The target was the Cyanophage baseplate Pam3 plug gp18 domain-containing protein, and the sequence used may be one domain of it. The binder was a minibinder of 71 residues. All structures and binding outcomes here were computed, not measured, and would need experiments to confirm them.

Target sequence: MSLFELPMSDEPSQEFTCEIGGTNYLFRIQLNVRGDLWTMDVSTADDEPILQGVALTLGVDLLSNERFTYGLLFLVDYTGQNADPTADNLADYGLIWSDELDG
Starting binder sequence: MRKLKATEFDGFTVIFDDGEIYVSDGENSSVFLVRKDDTPIVLVIEGRTARQYSISEEEFDELMELFEELQ

The starting design sat along one edge of the target and over its neighbouring strands. At one end, the binder's Met1 lay against target residues Phe4, Leu6, Cys18, Ile20 and Trp97. The backbones of Arg2 and Leu4 hydrogen-bonded to the backbones of target Glu5 and Leu3, and Phe32 covered target Met1 and Leu3. In the middle, Lys36 formed a salt bridge with target Glu5, and Ile41 rested on target Tyr78. At the other end, Arg48 paired with target Asp61, Ala50 lay on target Phe74, and Gln52 lay over target Val76 and Asp77 while its side chain hydrogen-bonded to the backbone of Asp77. Ser54 reached the backbone of target Gly80. This design was the first baseline.

The first mutant carried the swaps Ile41Leu and Thr49Arg. It performed about the same as the baseline in silico, so the starting design was kept. Leu41 still rested on target Tyr78, as Ile41 had. Position 49 had only grazed target Gly59 and Phe74, and Arg49 made equally light contact with Gly59 and Val60. Leucine and isoleucine are similar in size and greasiness, which may be why little changed.

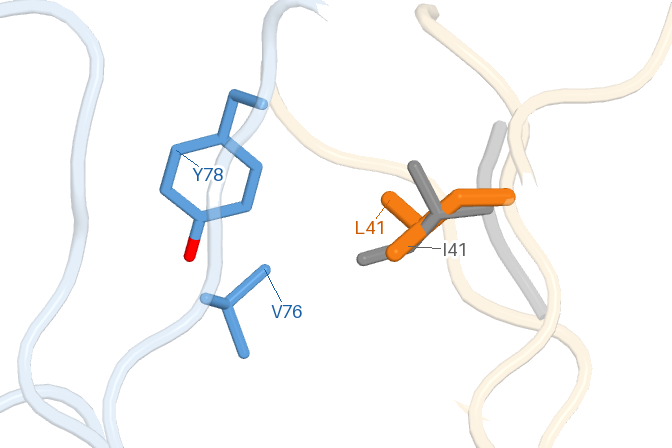
The Ile41Leu swap, with the old side chain in gray, the new one in orange and target residues Val76 and Tyr78 in blue. In every panel, a dashed line is a polar contact in that particular model; a bond that most other predictions lack is treated as absent in the text.

Next came Thr49Trp with Ala50Gln. This mutant underperformed the baseline in silico, and the starting design stayed in place. Trp49 gained contact with target Val60, and Gln50 kept the backbone hydrogen bond to Gly59 while touching both Gly59 and Phe74. More contact did not mean a better prediction. One possible reason is that Gln50 set a polar group against the aromatic Phe74, though the two swaps were not separated.

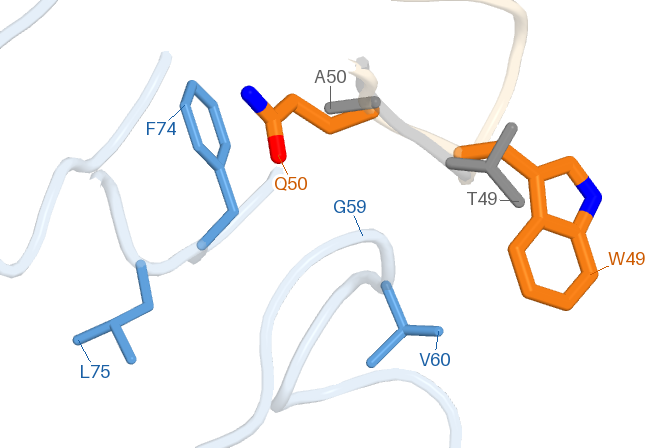
Ala50Gln and Thr49Trp, shown with target residues Gly59, Val60, Phe74 and Leu75.

The third mutant combined Leu4Phe, Phe32Tyr and Thr39Phe. It was a far poorer predicted binder, and the baseline did not change. Leu4 had touched target Leu3, Glu5 and Ile96 and shared a backbone hydrogen bond with Leu3; Phe4 held no steady contact with the target at all. Tyr32 still covered target Met1 and Leu3, and Phe39 stayed at the fringe of Tyr78. The bulkier ring at position 4 may not have fitted the space leucine filled, but three swaps arrived together.

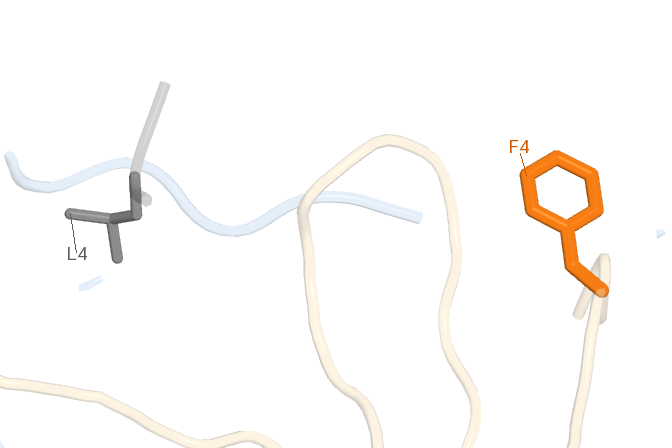
The Leu4Phe swap, with the old binder laid onto the new pose; no target residue is close enough to be drawn.

Lys3Tyr, Val34Ser and Gln52Glu were then made together. The mutant underperformed by a wide margin in silico, leaving the starting design as the baseline. In the baseline, Lys3 lay on target Phe4, Val34 brushed Leu3, and Gln52 served Val76 and Asp77. The mutant's predicted placement was too uncertain to read new contacts from. Glu52 would bring a negative charge towards the acidic Asp77, a plausible source of repulsion, but its share of the loss is unknown.

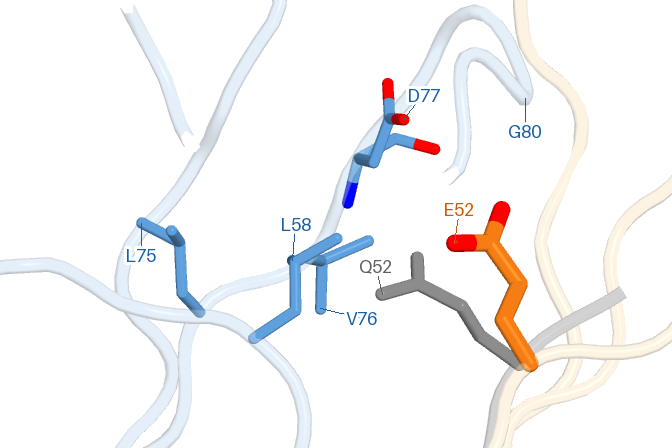
The Gln52Glu swap, with target residues Leu58, Leu75, Val76, Asp77 and Gly80.

Another mutant took Met1Asn, Lys36Trp and Ile41Trp. It was a poorer predicted binder than the baseline, which remained the starting design. Met1 had been buried among Phe4, Leu6, Cys18, Ile20 and Trp97 of the target, whereas Asn1 made only glancing contacts there. Trp36 touched Val76 and Tyr78 but gave up the salt bridge to Glu5, while Trp41 covered Tyr78 and Gly80. Small, polar asparagine is probably a weak substitute for methionine in a greasy pocket; the two tryptophans may also have mattered.

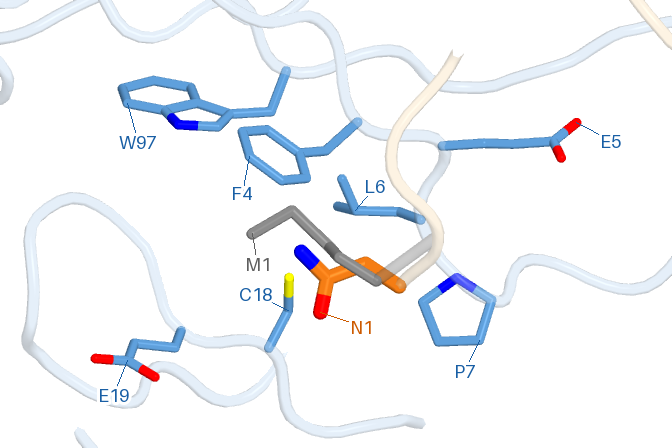
The Met1Asn swap, with target residues Phe4, Glu5, Leu6, Pro7, Cys18, Glu19 and Trp97.

Lys3Thr and Gln52Lys made up the following mutant. In silico it fell far below the baseline, and the starting design was retained. Thr3 still touched target Phe4. Lys52 kept a side-chain hydrogen bond to the backbone of Asp77 but no longer lay against Val76 or Asp77. Nearby, the backbone hydrogen bonds from Arg48 to Asp61 and from Ala50 to Gly59 disappeared. Charged lysine may cover Val76 less well than neutral glutamine, though neither swap was tried alone.

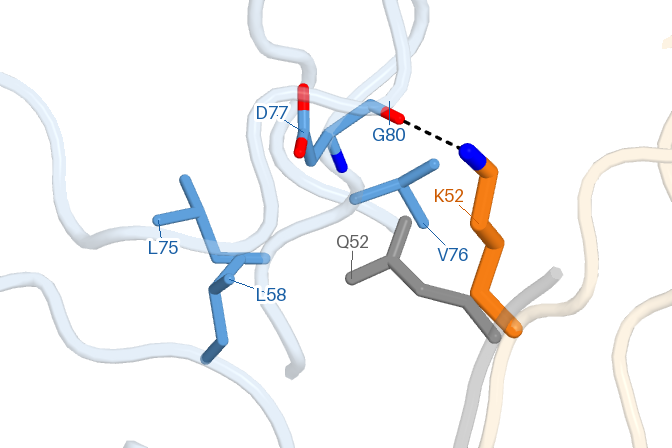
The Gln52Lys swap, with target residues Leu58, Leu75, Val76, Asp77 and Gly80.

The seventh mutant had Lys3Glu, Ser30Thr and Ser54Val. It outperformed the baseline in silico and became the new baseline, so all three swaps were carried forward. Glu3 stayed on target Phe4 and added a hydrogen bond to Ser2. Thr30 came just within reach of target Met1. Val54 replaced Ser54's hydrogen bond to the Gly80 backbone with contact against Thr79 and Gly80, and Gln52 now also hydrogen-bonded to the Leu75 backbone. The added polar contact at Ser2 may have helped, but the contacts cannot divide the credit.

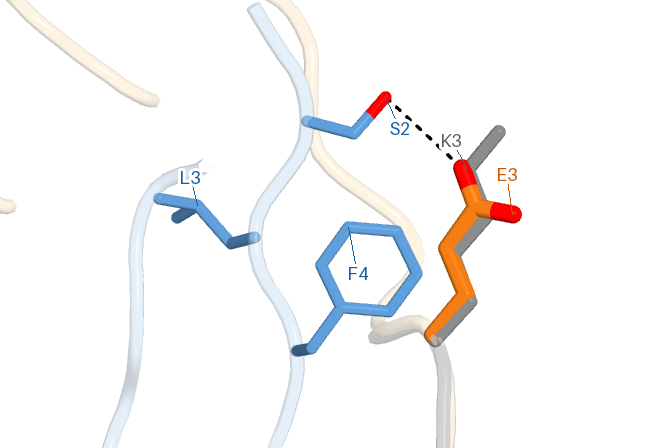
The Lys3Glu swap, with target residues Ser2, Leu3 and Phe4.

On that new baseline, the next swaps were Phe32Met, Arg48Lys and Thr49Gln. The mutant was a poorer predicted binder, and the baseline stood. Met32 touched the same target residues as Phe32, Met1 and Leu3, and Gln49 was as peripheral as Thr49. The clear difference was at position 48: Lys48 kept the backbone hydrogen bond to Asp61 but lost both the salt bridge to Asp61 and the side-chain hydrogen bond to the Asp102 backbone. Lysine has fewer hydrogen-bonding groups than arginine, which could explain part of the drop.

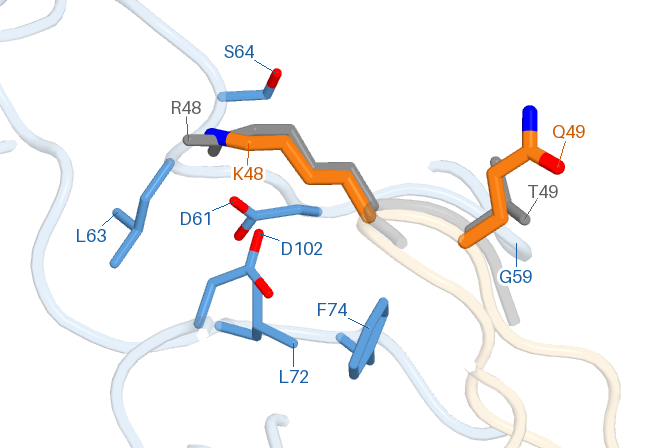
Arg48Lys and Thr49Gln, shown with target residues Gly59, Asp61, Leu63, Ser64, Leu72, Phe74 and Asp102.

Ala6Ser and Glu8Gln were paired in the mutant after that. The two designs were about level in silico, and the baseline was kept. Ser6 held the contact with target Leu3 that Ala6 had made. Gln8 still touched target Met1 but lost the hydrogen bond to its backbone. It also removed a negative charge that had sat close to the target's Glu100, and that relief may have offset the lost bond.

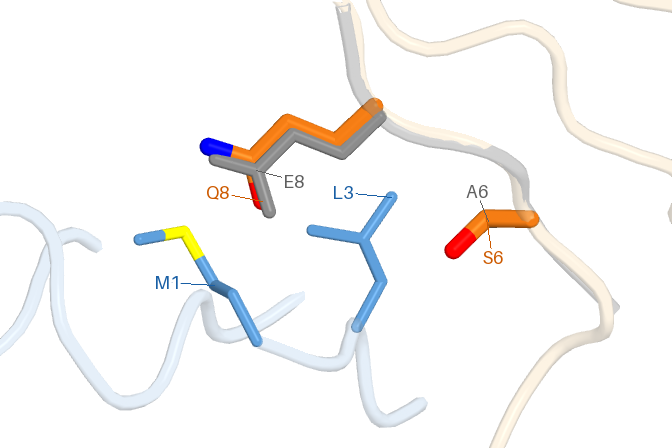
Glu8Gln and Ala6Ser, shown with target residues Met1 and Leu3.

The tenth mutant joined Arg2Lys to Ile41Arg. It underperformed heavily in silico, so the baseline was unchanged. Lys2 kept the backbone hydrogen bond to target Glu5. Arg41 still lay on Tyr78 and even gained a hydrogen bond to its backbone, while Leu4 lost touch with Glu5 and Gln52 lost its bond to Leu75. These shifts look too small to account for such a large drop, so the cause remains open.

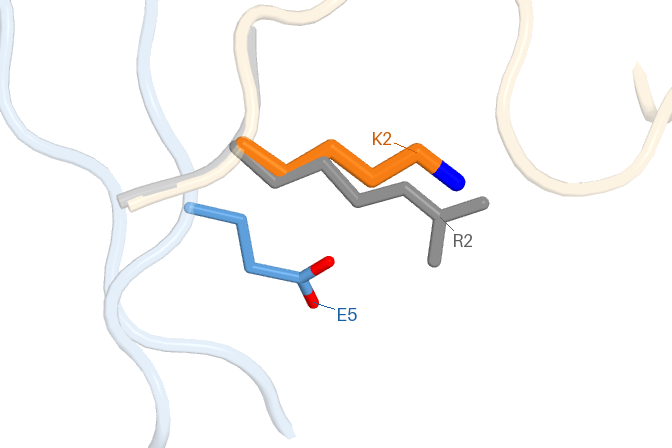
The Arg2Lys swap, with target residue Glu5.

Arg2Glu, Phe16Glu and Gln52Asn followed as one set. The result was a poorer predicted binder, and the baseline held. Glu2 kept the backbone bond to target Glu5, and position 16 had no steady target contact before or after. Asn52 still touched Val76 and hydrogen-bonded to the Asp77 backbone, but it lost the bond to the Leu75 backbone. Asparagine's shorter side chain may not span both partners; Glu2, a second acid beside Glu5, could also have counted against the mutant.

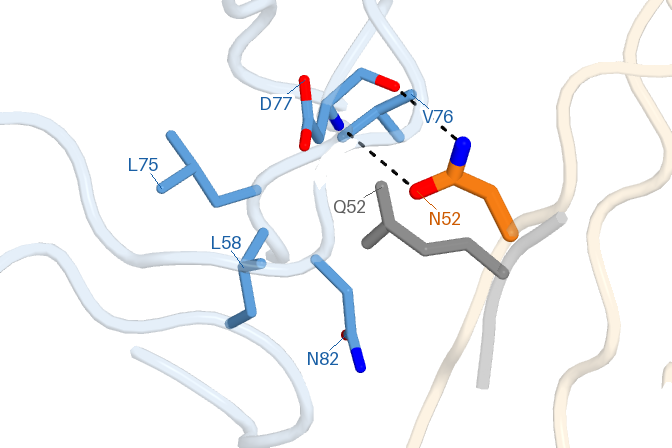
The Gln52Asn swap, with target residues Leu58, Leu75, Val76, Asp77 and Asn82.

A mutant with Met1Phe, Arg2Gln and Val54Ile came next. It was a much poorer predicted binder, and the baseline remained. Phe1 kept Phe4 and Cys18 of the target and reached Glu19, but lost Leu6 and Trp97. Gln2 retained only the backbone bond to Glu5. Ile54 stayed on Gly80 and let go of Thr79. The rigid phenylalanine ring may suit the Met1 pocket less well than flexible methionine, though the other swaps could have contributed.

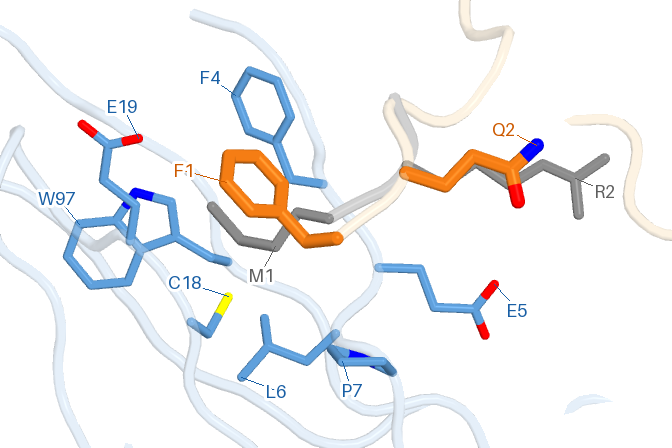
Met1Phe and Arg2Gln, shown with target residues Phe4, Glu5, Leu6, Pro7, Cys18, Glu19 and Trp97.

Leu4Tyr, Glu8Asp and Ala50Ile were introduced together. This mutant underperformed the baseline in silico, and nothing was carried forward. Tyr4 kept the backbone bond to Leu3 and added a hydrogen bond to Tyr78, but no longer touched Glu5. Ile50 spread over Gly59, Val60 and Phe74. Asp8, by contrast, only grazed target Met1, where Glu8 had made firm contact and a hydrogen bond. The shorter acid probably reached less far, but whether that drove the result cannot be told.

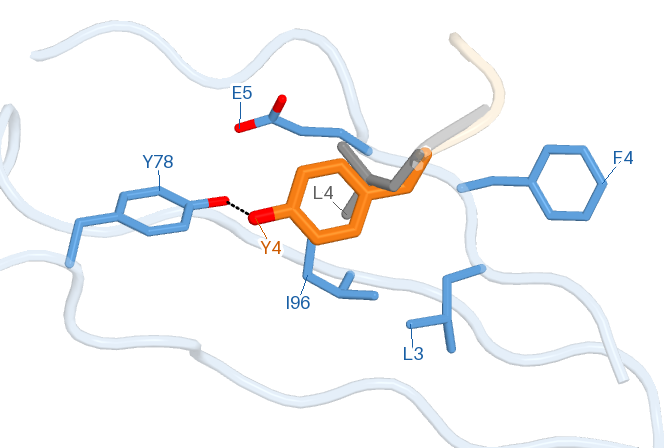
The Leu4Tyr swap, with target residues Leu3, Phe4, Glu5, Tyr78 and Ile96.

In the next mutant the swaps were Arg48Tyr and Val54His. It proved a poorer predicted binder, and the baseline was left as it was. Tyr48 kept its backbone bond to Asp61 and touched Asp61 and Arg67, but the salt bridge to Asp61 and the bond to the Asp102 backbone were gone. His54 hydrogen-bonded to the backbones of Asp77 and Gly80. Tyrosine carries no positive charge to answer the acidic Asp61, a likely part of the loss.

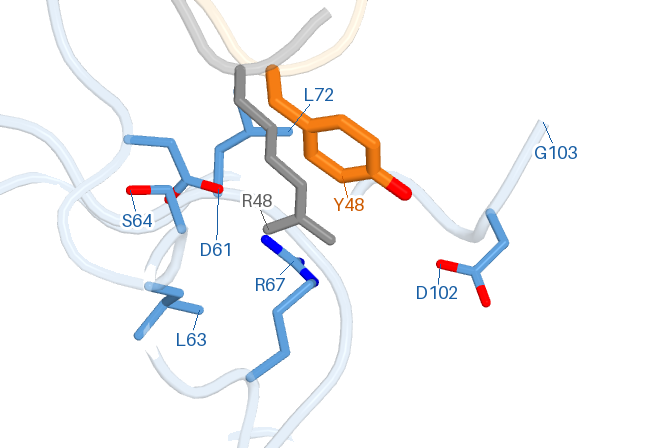
The Arg48Tyr swap, with target residues Asp61, Leu63, Ser64, Arg67, Leu72, Asp102 and Gly103.

Glu8Asn, Thr30Phe and Arg48Asn formed the fifteenth mutant. It trailed the baseline by a large margin in silico, and the baseline was retained. The baseline's Glu8 and Thr30 both met target Met1, and its Arg48 served Asp61 and Asp102. The mutant's pose was too poorly defined for its contacts to be trusted. Asn48 is shorter than arginine and uncharged, so it could not form the same salt bridge, but the three swaps cannot be told apart.

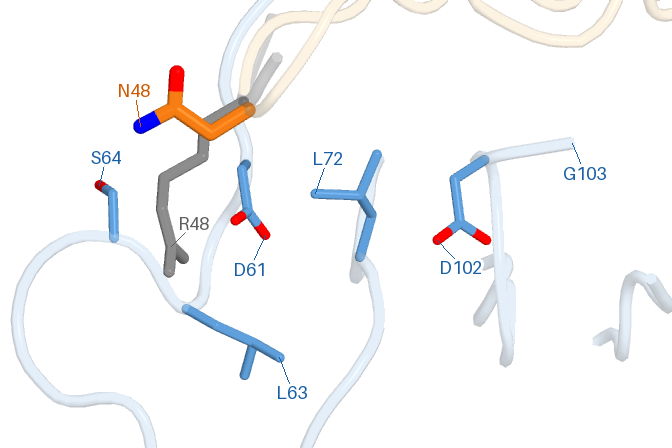
The Arg48Asn swap, with target residues Asp61, Leu63, Ser64, Leu72, Asp102 and Gly103.

The sixteenth mutant carried Thr49Arg and Ala50Leu. It outperformed the baseline in silico and replaced it, with both swaps kept. Arg49 lay against target Val60, where Thr49 had only skimmed Gly59 and Phe74. Leu50 kept the backbone bond to Gly59 and covered both Gly59 and Phe74. Elsewhere, Leu43 reached Val76 and Arg48 formed a salt bridge with Asp102. Leucine's larger nonpolar surface may suit Phe74 better than alanine's, although Ile50 had made similar contacts in a poorer mutant.

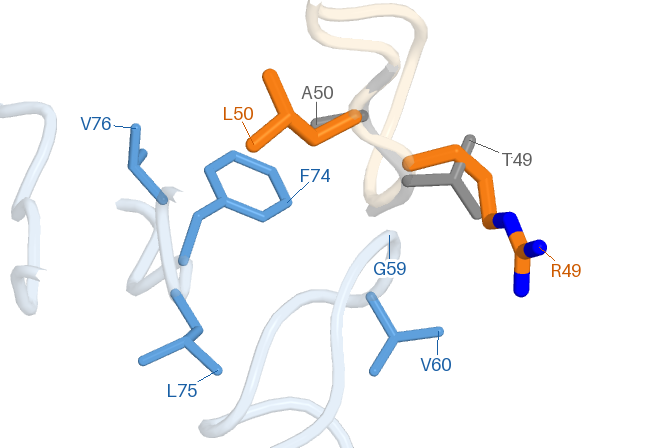
Ala50Leu and Thr49Arg, shown with target residues Gly59, Val60, Phe74, Leu75 and Val76.

That last mutant was the best design overall, a better predicted binder than the start. It differed by five swaps: Lys3Glu, Ser30Thr, Thr49Arg, Ala50Leu and Ser54Val.

Final binder sequence: MRELKATEFDGFTVIFDDGEIYVSDGENSTVFLVRKDDTPIVLVIEGRRLRQYVISEEEFDELMELFEELQ

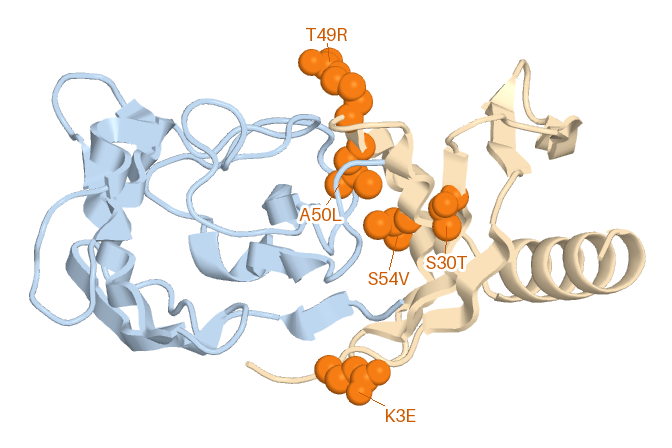
The whole final complex, with the target in pale blue, the binder in pale orange and the side chains that differ from the start as orange spheres.

Taken together, the predictions favored a binder that matches three parts of this target. Nearly every mutant carried several swaps, so these lessons describe tendencies, not proven effects of single residues.

At the first part, the pocket formed by target Phe4, Leu6, Cys18 and Trp97 favored a flexible, greasy side chain: Met1 stayed, while mutants with Asn or Phe there did worse. Beside it, Leu4 was kept over Phe and Tyr, and Arg2, which faces target Glu5, over Lys, Glu and Gln. At position 3, Glu arrived in a better mutant, whereas Tyr and Thr came in much poorer ones.

In the middle, Ile41 on target Tyr78 tolerated Leu, while mutants with Trp or Arg there lost ground. Lys36 offered a positive charge to target Glu5, and the one mutant lacking it was poorer.

At the far end, position 48 favored Arg near the acidic Asp61 and Asp102; mutants with Lys, Tyr or Asn all fell behind. Position 50 favored Leu against Phe74, at least alongside Arg49, while Gln and Ile appeared in poorer mutants. Gln52 needed to be neutral and long enough to reach the backbones of Leu75 and Asp77, since mutants with Glu, Lys or Asn all did worse. Position 54 favored compact, nonpolar Val over Thr79 and Gly80, with Ile and His both found in poorer mutants.

The main things to avoid were polar or rigid replacements in the Met1 pocket, loss of arginine at position 48, and a charged side chain at position 52. Extra contacts alone were no guarantee: several mutants gained them and were still poorer predicted binders.